# Side-chain swaps in a minibinder for an archaeal DUF5615 protein

A tryptophan near the end of the chain marks this site on the target, a DUF5615 domain-containing protein from Archaea. The site also includes two tyrosines, several acidic side chains and a stretch of strand.

Target sequence: MSYRIVADENVEPATRQYLDQLGHDVEWIGDIPELGVGVTDDEIAAYSTETNRLVLTQDDDFFTELSIEDSTGVLFQRDQTLTARDVGDIIDEIARYIPSHEVGLEYVGRDWL

Starting binder, 86 residues: SFERDVERLMRDFGLDRMTPDQQRILRFFVRGMIRRVRNFGDANIDQLIAQRTEQMARAFREFGLDVPAERLTRFFQRLHEIIERN

In silico complex, binder last:
Amino acid sequence: MSYRIVADENVEPATRQYLDQLGHDVEWIGDIPELGVGVTDDEIAAYSTETNRLVLTQDDDFFTELSIEDSTGVLFQRDQTLTARDVGDIIDEIARYIPSHEVGLEYVGRDWL
Amino acid sequence: SFERDVERLMRDFGLDRMTPDQQRILRFFVRGMIRRVRNFGDANIDQLIAQRTEQMARAFREFGLDVPAERLTRFFQRLHEIIERN
Repeated sequence: MSYRIVADENVEPATRQYLDQLGHDVEWIGDIPELGVGVTDDEIAAYSTETNRLVLTQDDDFFTELSIEDSTGVLFQRDQTLTARDVGDIIDEIARYIPSHEVGLEYVGRDWL
Repeated sequence: SFERDVERLMRDFGLDRMTPDQQRILRFFVRGMIRRVRNFGDANIDQLIAQRTEQMARAFREFGLDVPAERLTRFFQRLHEIIERN
């Protein structure tokens, strides 16, 4: 399966490019006229719902507001040291088993088993 | 140890009798649950378990394994208990 994604300001260009190469449809908030890098989490969540896009974020402040429940779903990358390949491969594996509309909150991180 | 307890849970569920694709599904959902609870906590755990049960049941059916939802629910409940102890 492929995901439709809106990436917040902290998601690196290499990560966005690799996800696109894997077949995911990635938008970056800086490229969206309605948004921009200074928008609130609530505005990103509204855009996510209106466009049916998962939010890819490194910002845990996104969870301390009601934005998760107001968005299509969240892919959270806590570990900023993950390479673009790591992030893309993890998201691609999640998409294999979980349809995008069933992603509520998924951790994008290293395996620890 | 935590790793031993998780491995035993998977074997008690039937890991050794599964195909490689079914094993990959089981391990994916076990890893996902551990990551989800450890990184985001266990608020609304019953809702999370219900969601994971539906997702894993569907994945197993696509790969030829029909597991009753109650059994998957108990599996995730036991996994959550192991996570809480460690």

Every structure and outcome here is computed, with nothing measured in an experiment. Each candidate makes one or two swaps in the running best binder and is compared with it.

## Met56Leu

Q: Met56, on the binder's third helix, has no steady contact with the target. What does leucine do there?

A: It is expected to hurt. Leucine makes no steady contact either, but binder Arg31 loses its salt bridge to target Asp111, and binder Arg58 leaves target Pro99. The effect may be indirect, through the binder's own packing.

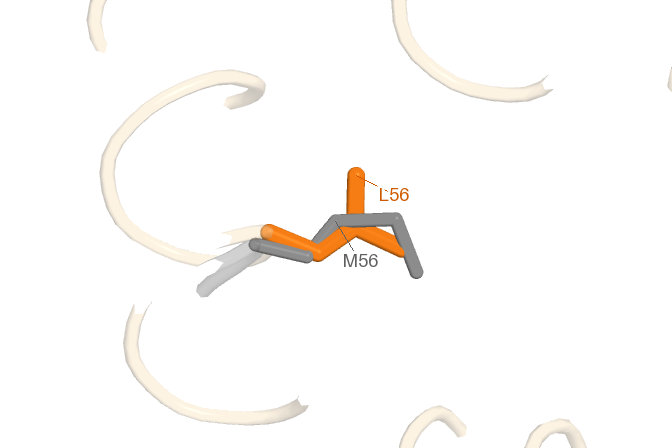
Met56Leu, with the old side chain gray and the new one orange; target residues, blue in close-ups, are too distant to appear here. Each close-up shows one of several predicted models, with close polar atoms joined by dashes; the text counts only contacts that most of the models share.

## Phe28Leu + Arg31Val

Q: On the binder's second helix, Phe28 lies against target Glu93, Ile94, Tyr97 and Ile98, while Arg31 pairs with target Asp111. What if they become leucine and valine?

A: The pair is expected to hurt badly, and no reliable bound arrangement emerges. An aromatic ring and a charge disappear together, so this candidate cannot separate their effects.

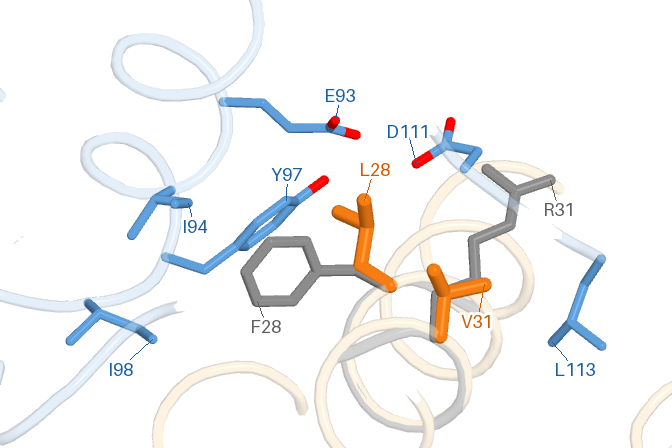
Phe28Leu + Arg31Val, laid onto the earlier pose, near target Glu93, Ile94, Tyr97, Ile98 and Asp111.

## Arg31Leu + Arg35Asp

Q: Both second-helix arginines form salt bridges with target Asp111, and binder Arg35 also touches target Tyr107 and Trp112. How do leucine and aspartate fare?

A: Together they are expected to hurt. Leu31 only grazes Asp111. Asp35 hydrogen-bonds to Trp112 but puts a negative charge beside Asp111, so repulsion plausibly replaces attraction.

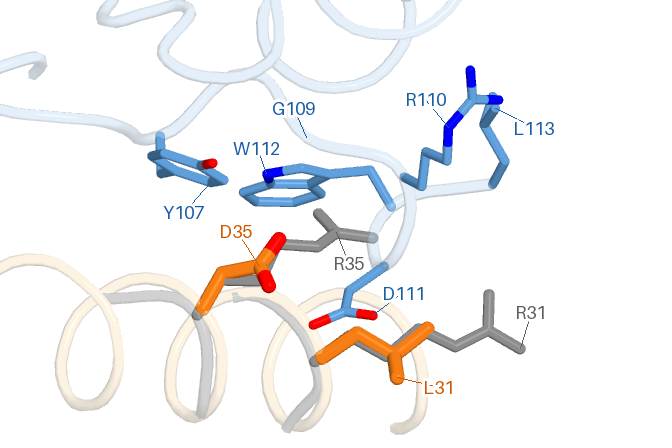
Arg31Leu + Arg35Asp, with target Tyr107, Asp111, Trp112 and Leu113.

## Arg31Val

Q: What happens when binder Arg31, the partner of target Asp111, becomes valine on its own?

A: This swap is expected to hurt severely, and the binder can no longer be placed with confidence. The lost salt bridge is probably only part of the reason, since the candidate with leucine here suffers less. Valine branches close to the backbone, which suits a helix poorly.

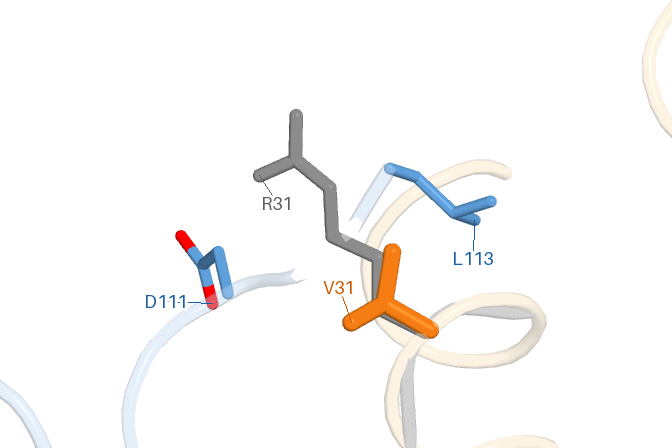
Arg31Val, laid onto the earlier pose, beside target Asp111 and Leu113.

## Arg58Asn

Q: Arg58, on the binder's third helix, rests on target Pro99 and forms a salt bridge with target Glu102. What does asparagine change?

A: It is expected to hurt greatly, leaving the binding geometry uncertain. A short, neutral side chain presumably lacks the reach and charge to pair with Glu102.

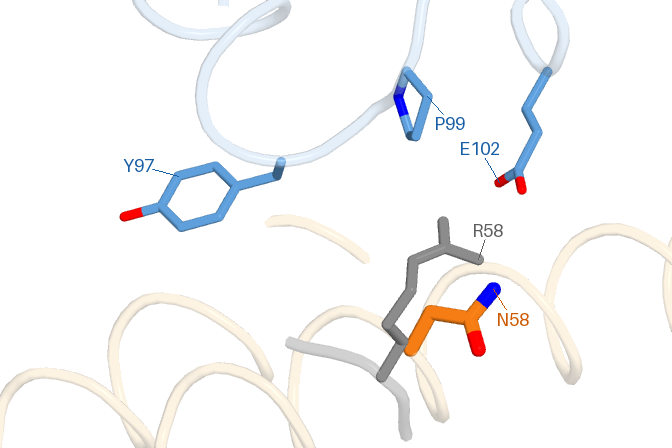
Arg58Asn, with target Tyr97, Pro99 and Glu102.

## Ile25Ala + Arg31Lys

Q: On the binder's second helix, Ile25 touches target Tyr97 and Arg31 pairs with target Asp111. What follows from alanine and lysine?

A: The combination is expected to help and becomes the running best. Ala25 still touches Tyr97, while Lys31 keeps the salt bridge and reaches target Leu113. Binder Arg24 also gains a salt bridge to target Glu93. The helix may settle more comfortably, though neither swap can be credited alone.

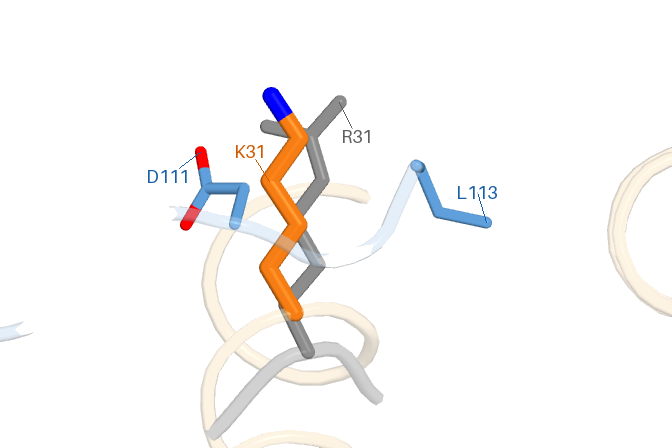
Arg31Lys, beside target Asp111 and Leu113.

## Arg58His

Q: How does histidine compare with binder Arg58 against target Pro99 and Glu102?

A: It is expected to hurt a great deal. His58 still meets Pro99, but the salt bridge goes, as does binder Gln55's hydrogen bond to Glu102. Binder Glu54 now sits near that same acid. With asparagine also faring poorly, a long, positive side chain appears important here.

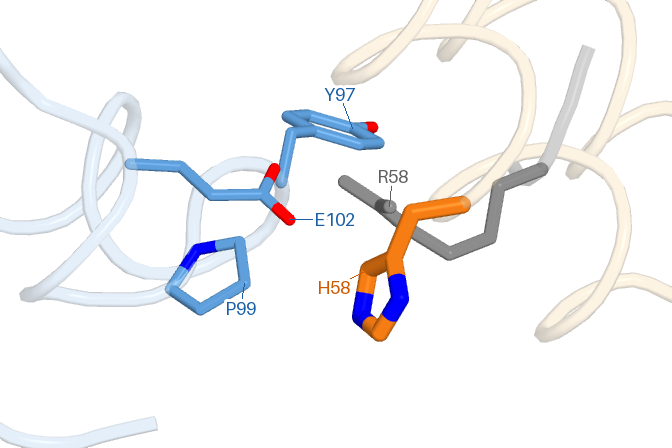
Arg58His, with target Tyr97, Pro99 and Glu102.

## Glu3Asp

Q: Glu3, on the binder's first helix, just brushes target Leu113. What does shortening it to aspartate do?

A: Little change is expected, and the running best keeps glutamate. Asp3 has no lasting target contact, which suggests a peripheral position.

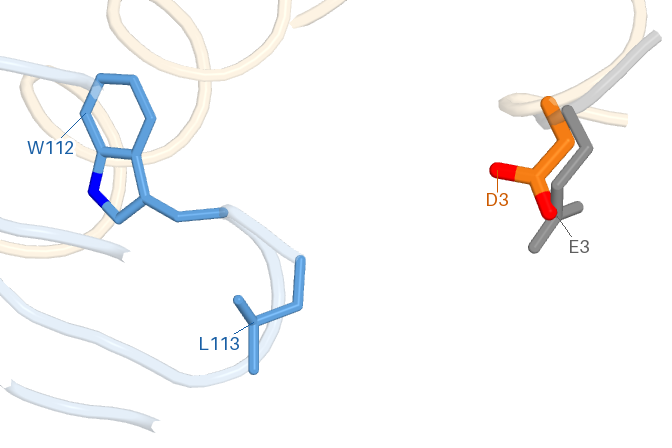
Glu3Asp, near target Trp112 and Leu113.

## Arg52Met

Q: Binder Arg52, on the third helix, forms a salt bridge with target Glu106. What if methionine takes its place?

A: That is expected to hurt. Met52 finds no steady partner on the target. It is long but uncharged, so the missing ion pair is the likely cost.

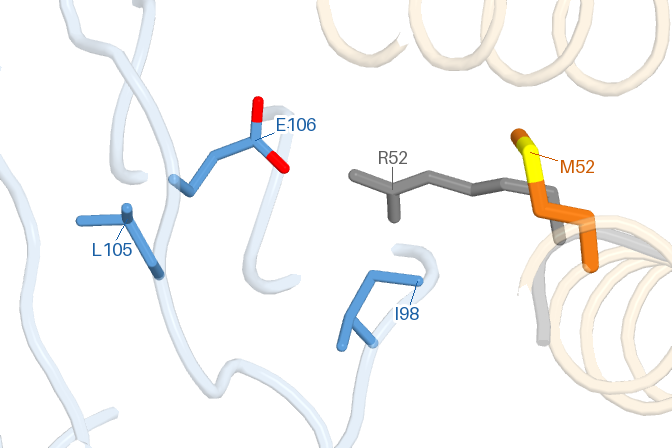
Arg52Met, with target Ile98, Leu105 and Glu106.

## Arg36Glu

Q: In the running best, second-helix Arg36 hydrogen-bonds to the backbone of target Leu105, in a strand. How does glutamate fare?

A: The charge reversal is expected to hurt. Glu36 makes no steady target contact, probably because it cannot donate a hydrogen bond to a backbone carbonyl.

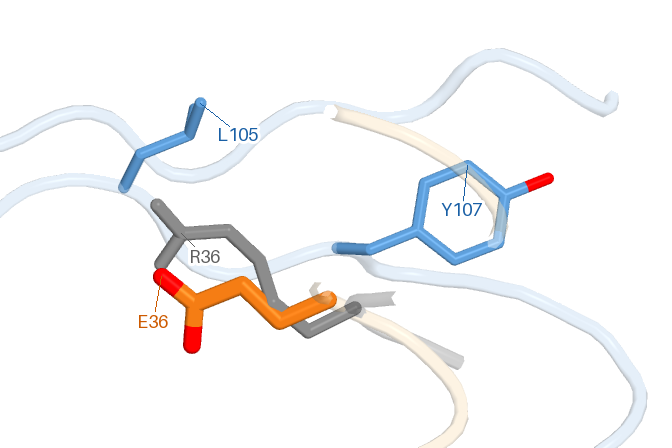
Arg36Glu, with target Leu105 and Tyr107.

## Arg36Asn

Q: And if binder Arg36, bonded to the backbone of target Leu105, becomes asparagine?

A: Asparagine is expected to help and is carried forward. It hydrogen-bonds to the backbone of target Leu105 and Tyr107, and also to Glu106, which binder Phe40 now touches. A compact amide can both donate and accept hydrogen bonds, which likely suits this strand.

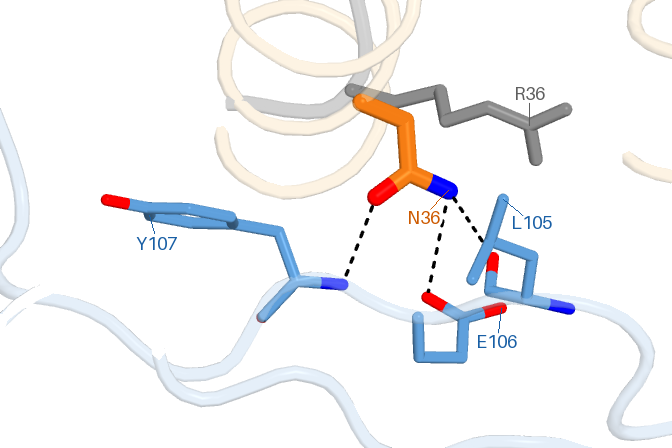
Arg36Asn, with target Leu105, Glu106 and Tyr107.

## Asn36Leu

Q: Binder Asn36 hydrogen-bonds to target Leu105, Glu106 and Tyr107. What does the similarly sized leucine do?

A: It is expected to hurt, so asparagine stays. Leu36 leans on Leu105 and Glu106 but forms none of those bonds. The position seems to depend on suitable polar groups more than on filling space.

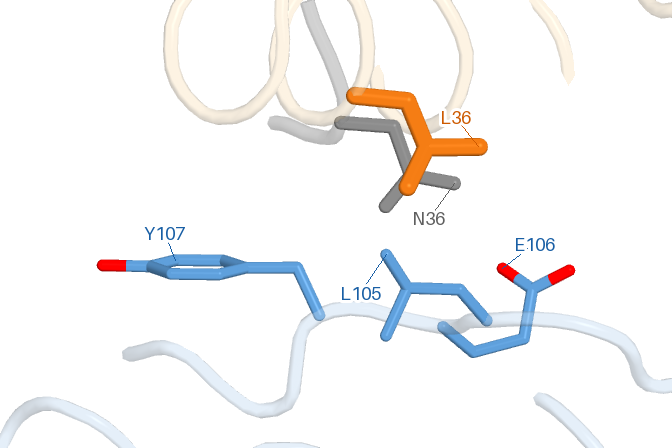
Asn36Leu, with target Leu105, Glu106 and Tyr107.

## Arg35Tyr + Asn39Ile

Q: On the binder's second helix, Arg35 touches target Tyr107 and Trp112 and pairs with Asp111, while binder Asn39 touches Tyr107. What do tyrosine and isoleucine bring?

A: They are expected to make little difference and are not kept. Tyr35 contacts the same three residues and hydrogen-bonds to the backbone of Asp111 and Trp112, while Ile39 adds target Phe76. These gains may offset the lost salt bridge and the first helix's lost contacts with target Leu113.

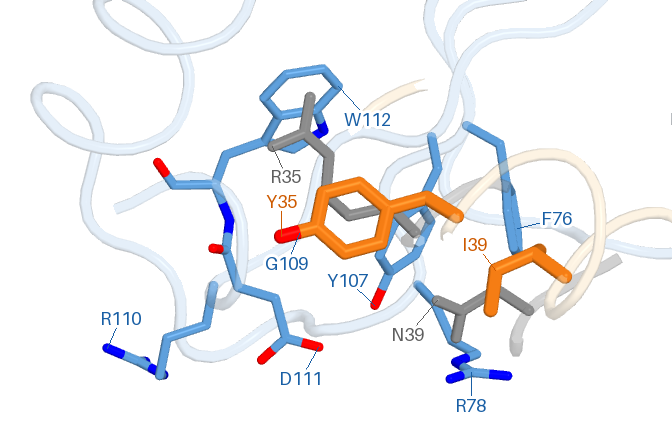
Arg35Tyr + Asn39Ile, with target Phe76, Tyr107, Asp111 and Trp112.

## Arg35Ser

Q: What if binder Arg35, set among target Tyr107, Asp111 and Trp112, becomes serine?

A: This swap is expected to help, and it joins the running best. Ser35 gives up the salt bridge, hydrogen-bonds to the backbone of Tyr107 and still touches Trp112. Binder Phe28 and Lys31 now reach that tryptophan, and binder Phe29 reaches target Ile98. The tyrosine candidate gains those three contacts too, so serine's advantage may lie in its small size and its particular backbone bond.

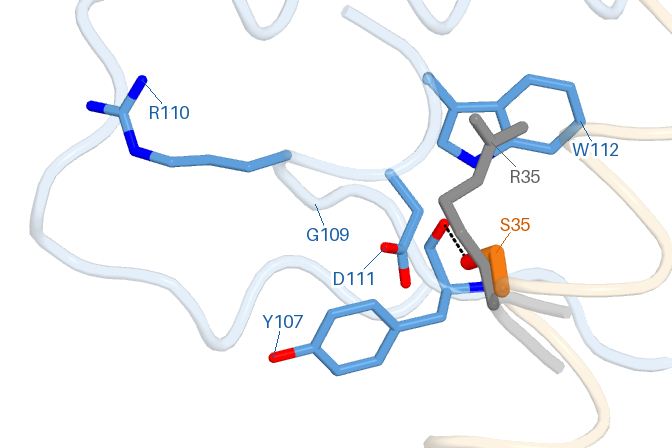
Arg35Ser, with target Tyr107, Asp111 and Trp112.

## Ile34His

Q: Binder Ile34, on the second helix, now lies against target Asp111. How does histidine compare?

A: It is expected neither to help nor to hurt, and isoleucine stays. His34 hardly reaches Asp111. Binder Asn39 gains a hydrogen bond to that aspartate while binder Ser35 loses its bond to target Tyr107, possibly an even trade.

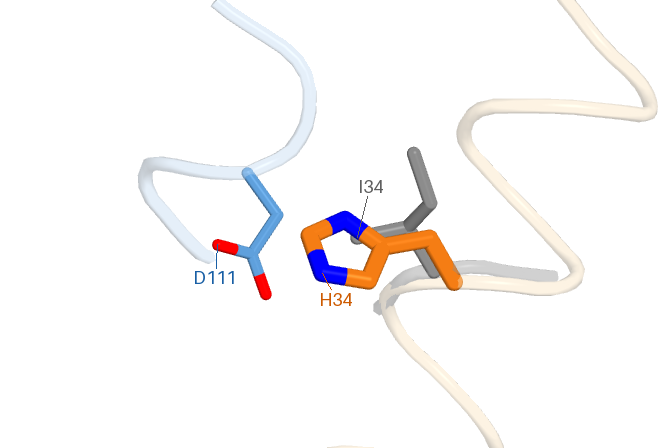
Ile34His, beside target Asp111.

## Arg24His

Q: Arg24, on the binder's second helix, pairs with target Glu93 and sits against the like-charged target Arg96. What does histidine change?

A: The expected outcome is about the same, so arginine remains. His24 contacts and hydrogen-bonds to target Glu93 and Tyr97. New salt bridges, from binder Asp21 to Arg96 and binder Lys31 to Glu93, may make up for the one removed.

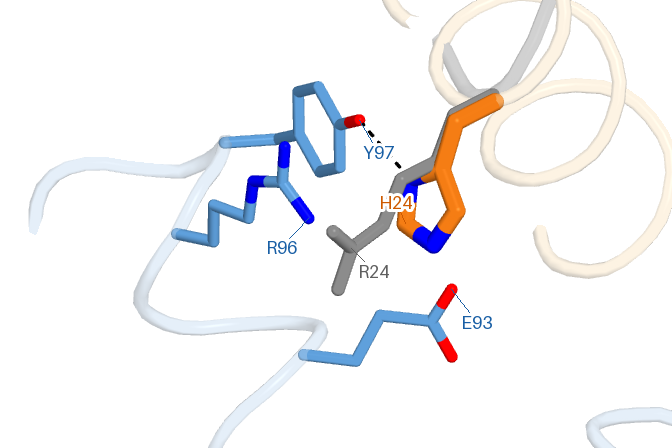
Arg24His, with target Glu93, Arg96 and Tyr97.

## Ala25Met + Phe29Leu

Q: On the binder's second helix, Ala25 touches target Tyr97, and Phe29 touches target Tyr97 and Ile98. What happens with methionine and leucine?

A: The pair is expected to hurt substantially and is not kept. Met25 still meets Tyr97, but Leu29 retains only Ile98. Binder Phe28 loses Ile98, and binder Gln51 loses its bond to the backbone of target Glu102. Added bulk, the missing ring or both may unsettle the helix against the target.

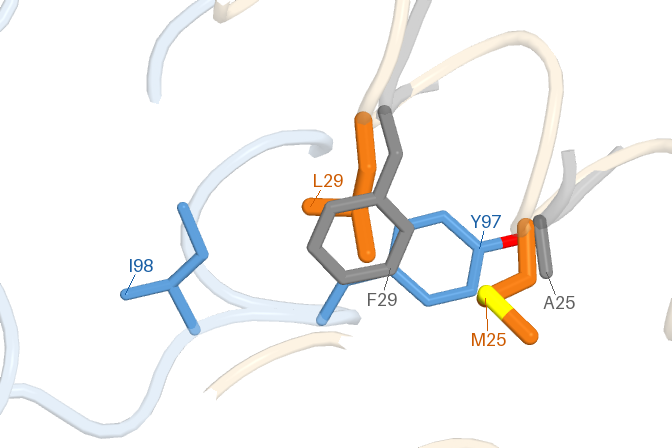
Ala25Met + Phe29Leu, with target Tyr97 and Ile98.

## Ile25Ala + Arg31Lys + Arg35Ser + Arg36Asn

The best design overall carries these four swaps. It is predicted to be far better than the start, and its interface is modelled with confidence.

Final sequence: SFERDVERLMRDFGLDRMTPDQQRALRFFVKGMISNVRNFGDANIDQLIAQRTEQMARAFREFGLDVPAERLTRFFQRLHEIIERN

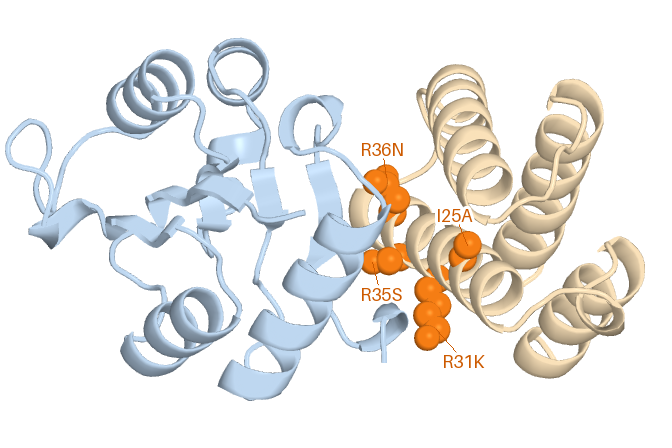
The whole final complex, with the target pale blue, the binder pale orange and side chains that differ from the start as orange spheres.

## What does this target want from a binder?

The predictions favor an aromatic face on the binder's second helix. Phe28 spans target Glu93, Ile94, Tyr97, Ile98 and Trp112, and binder Phe29 covers Tyr97 and Ile98. Binder Phe40 meets target Phe63, Phe76 and the strand from Leu105 to Tyr107. None of these rings is swapped alone, so their individual worth is inferred.

Along that strand, the favored binder side chains are small and polar: serine at 35 and asparagine at 36, which in the final model bond to the backbone of target Tyr107 and Leu105 respectively. On the third helix, the predictions favor arginine at 52 and especially 58, opposite target Glu106 and Glu102. Binder Ala25 and Lys31 are favored as a pair. In the final model that lysine rests on target Trp112, and binder Arg38 supplies the salt bridge to target Asp111.

Binder positions 3, 24 and 34 tolerate the swaps tried. The predictions argue against valine at 31, glutamate or leucine at 36, and removing the positive charge at 52 or 58. They also disfavor Arg31Leu + Arg35Asp, Ala25Met + Phe29Leu, and Met56Leu, even though position 56 has no steady contact with the target.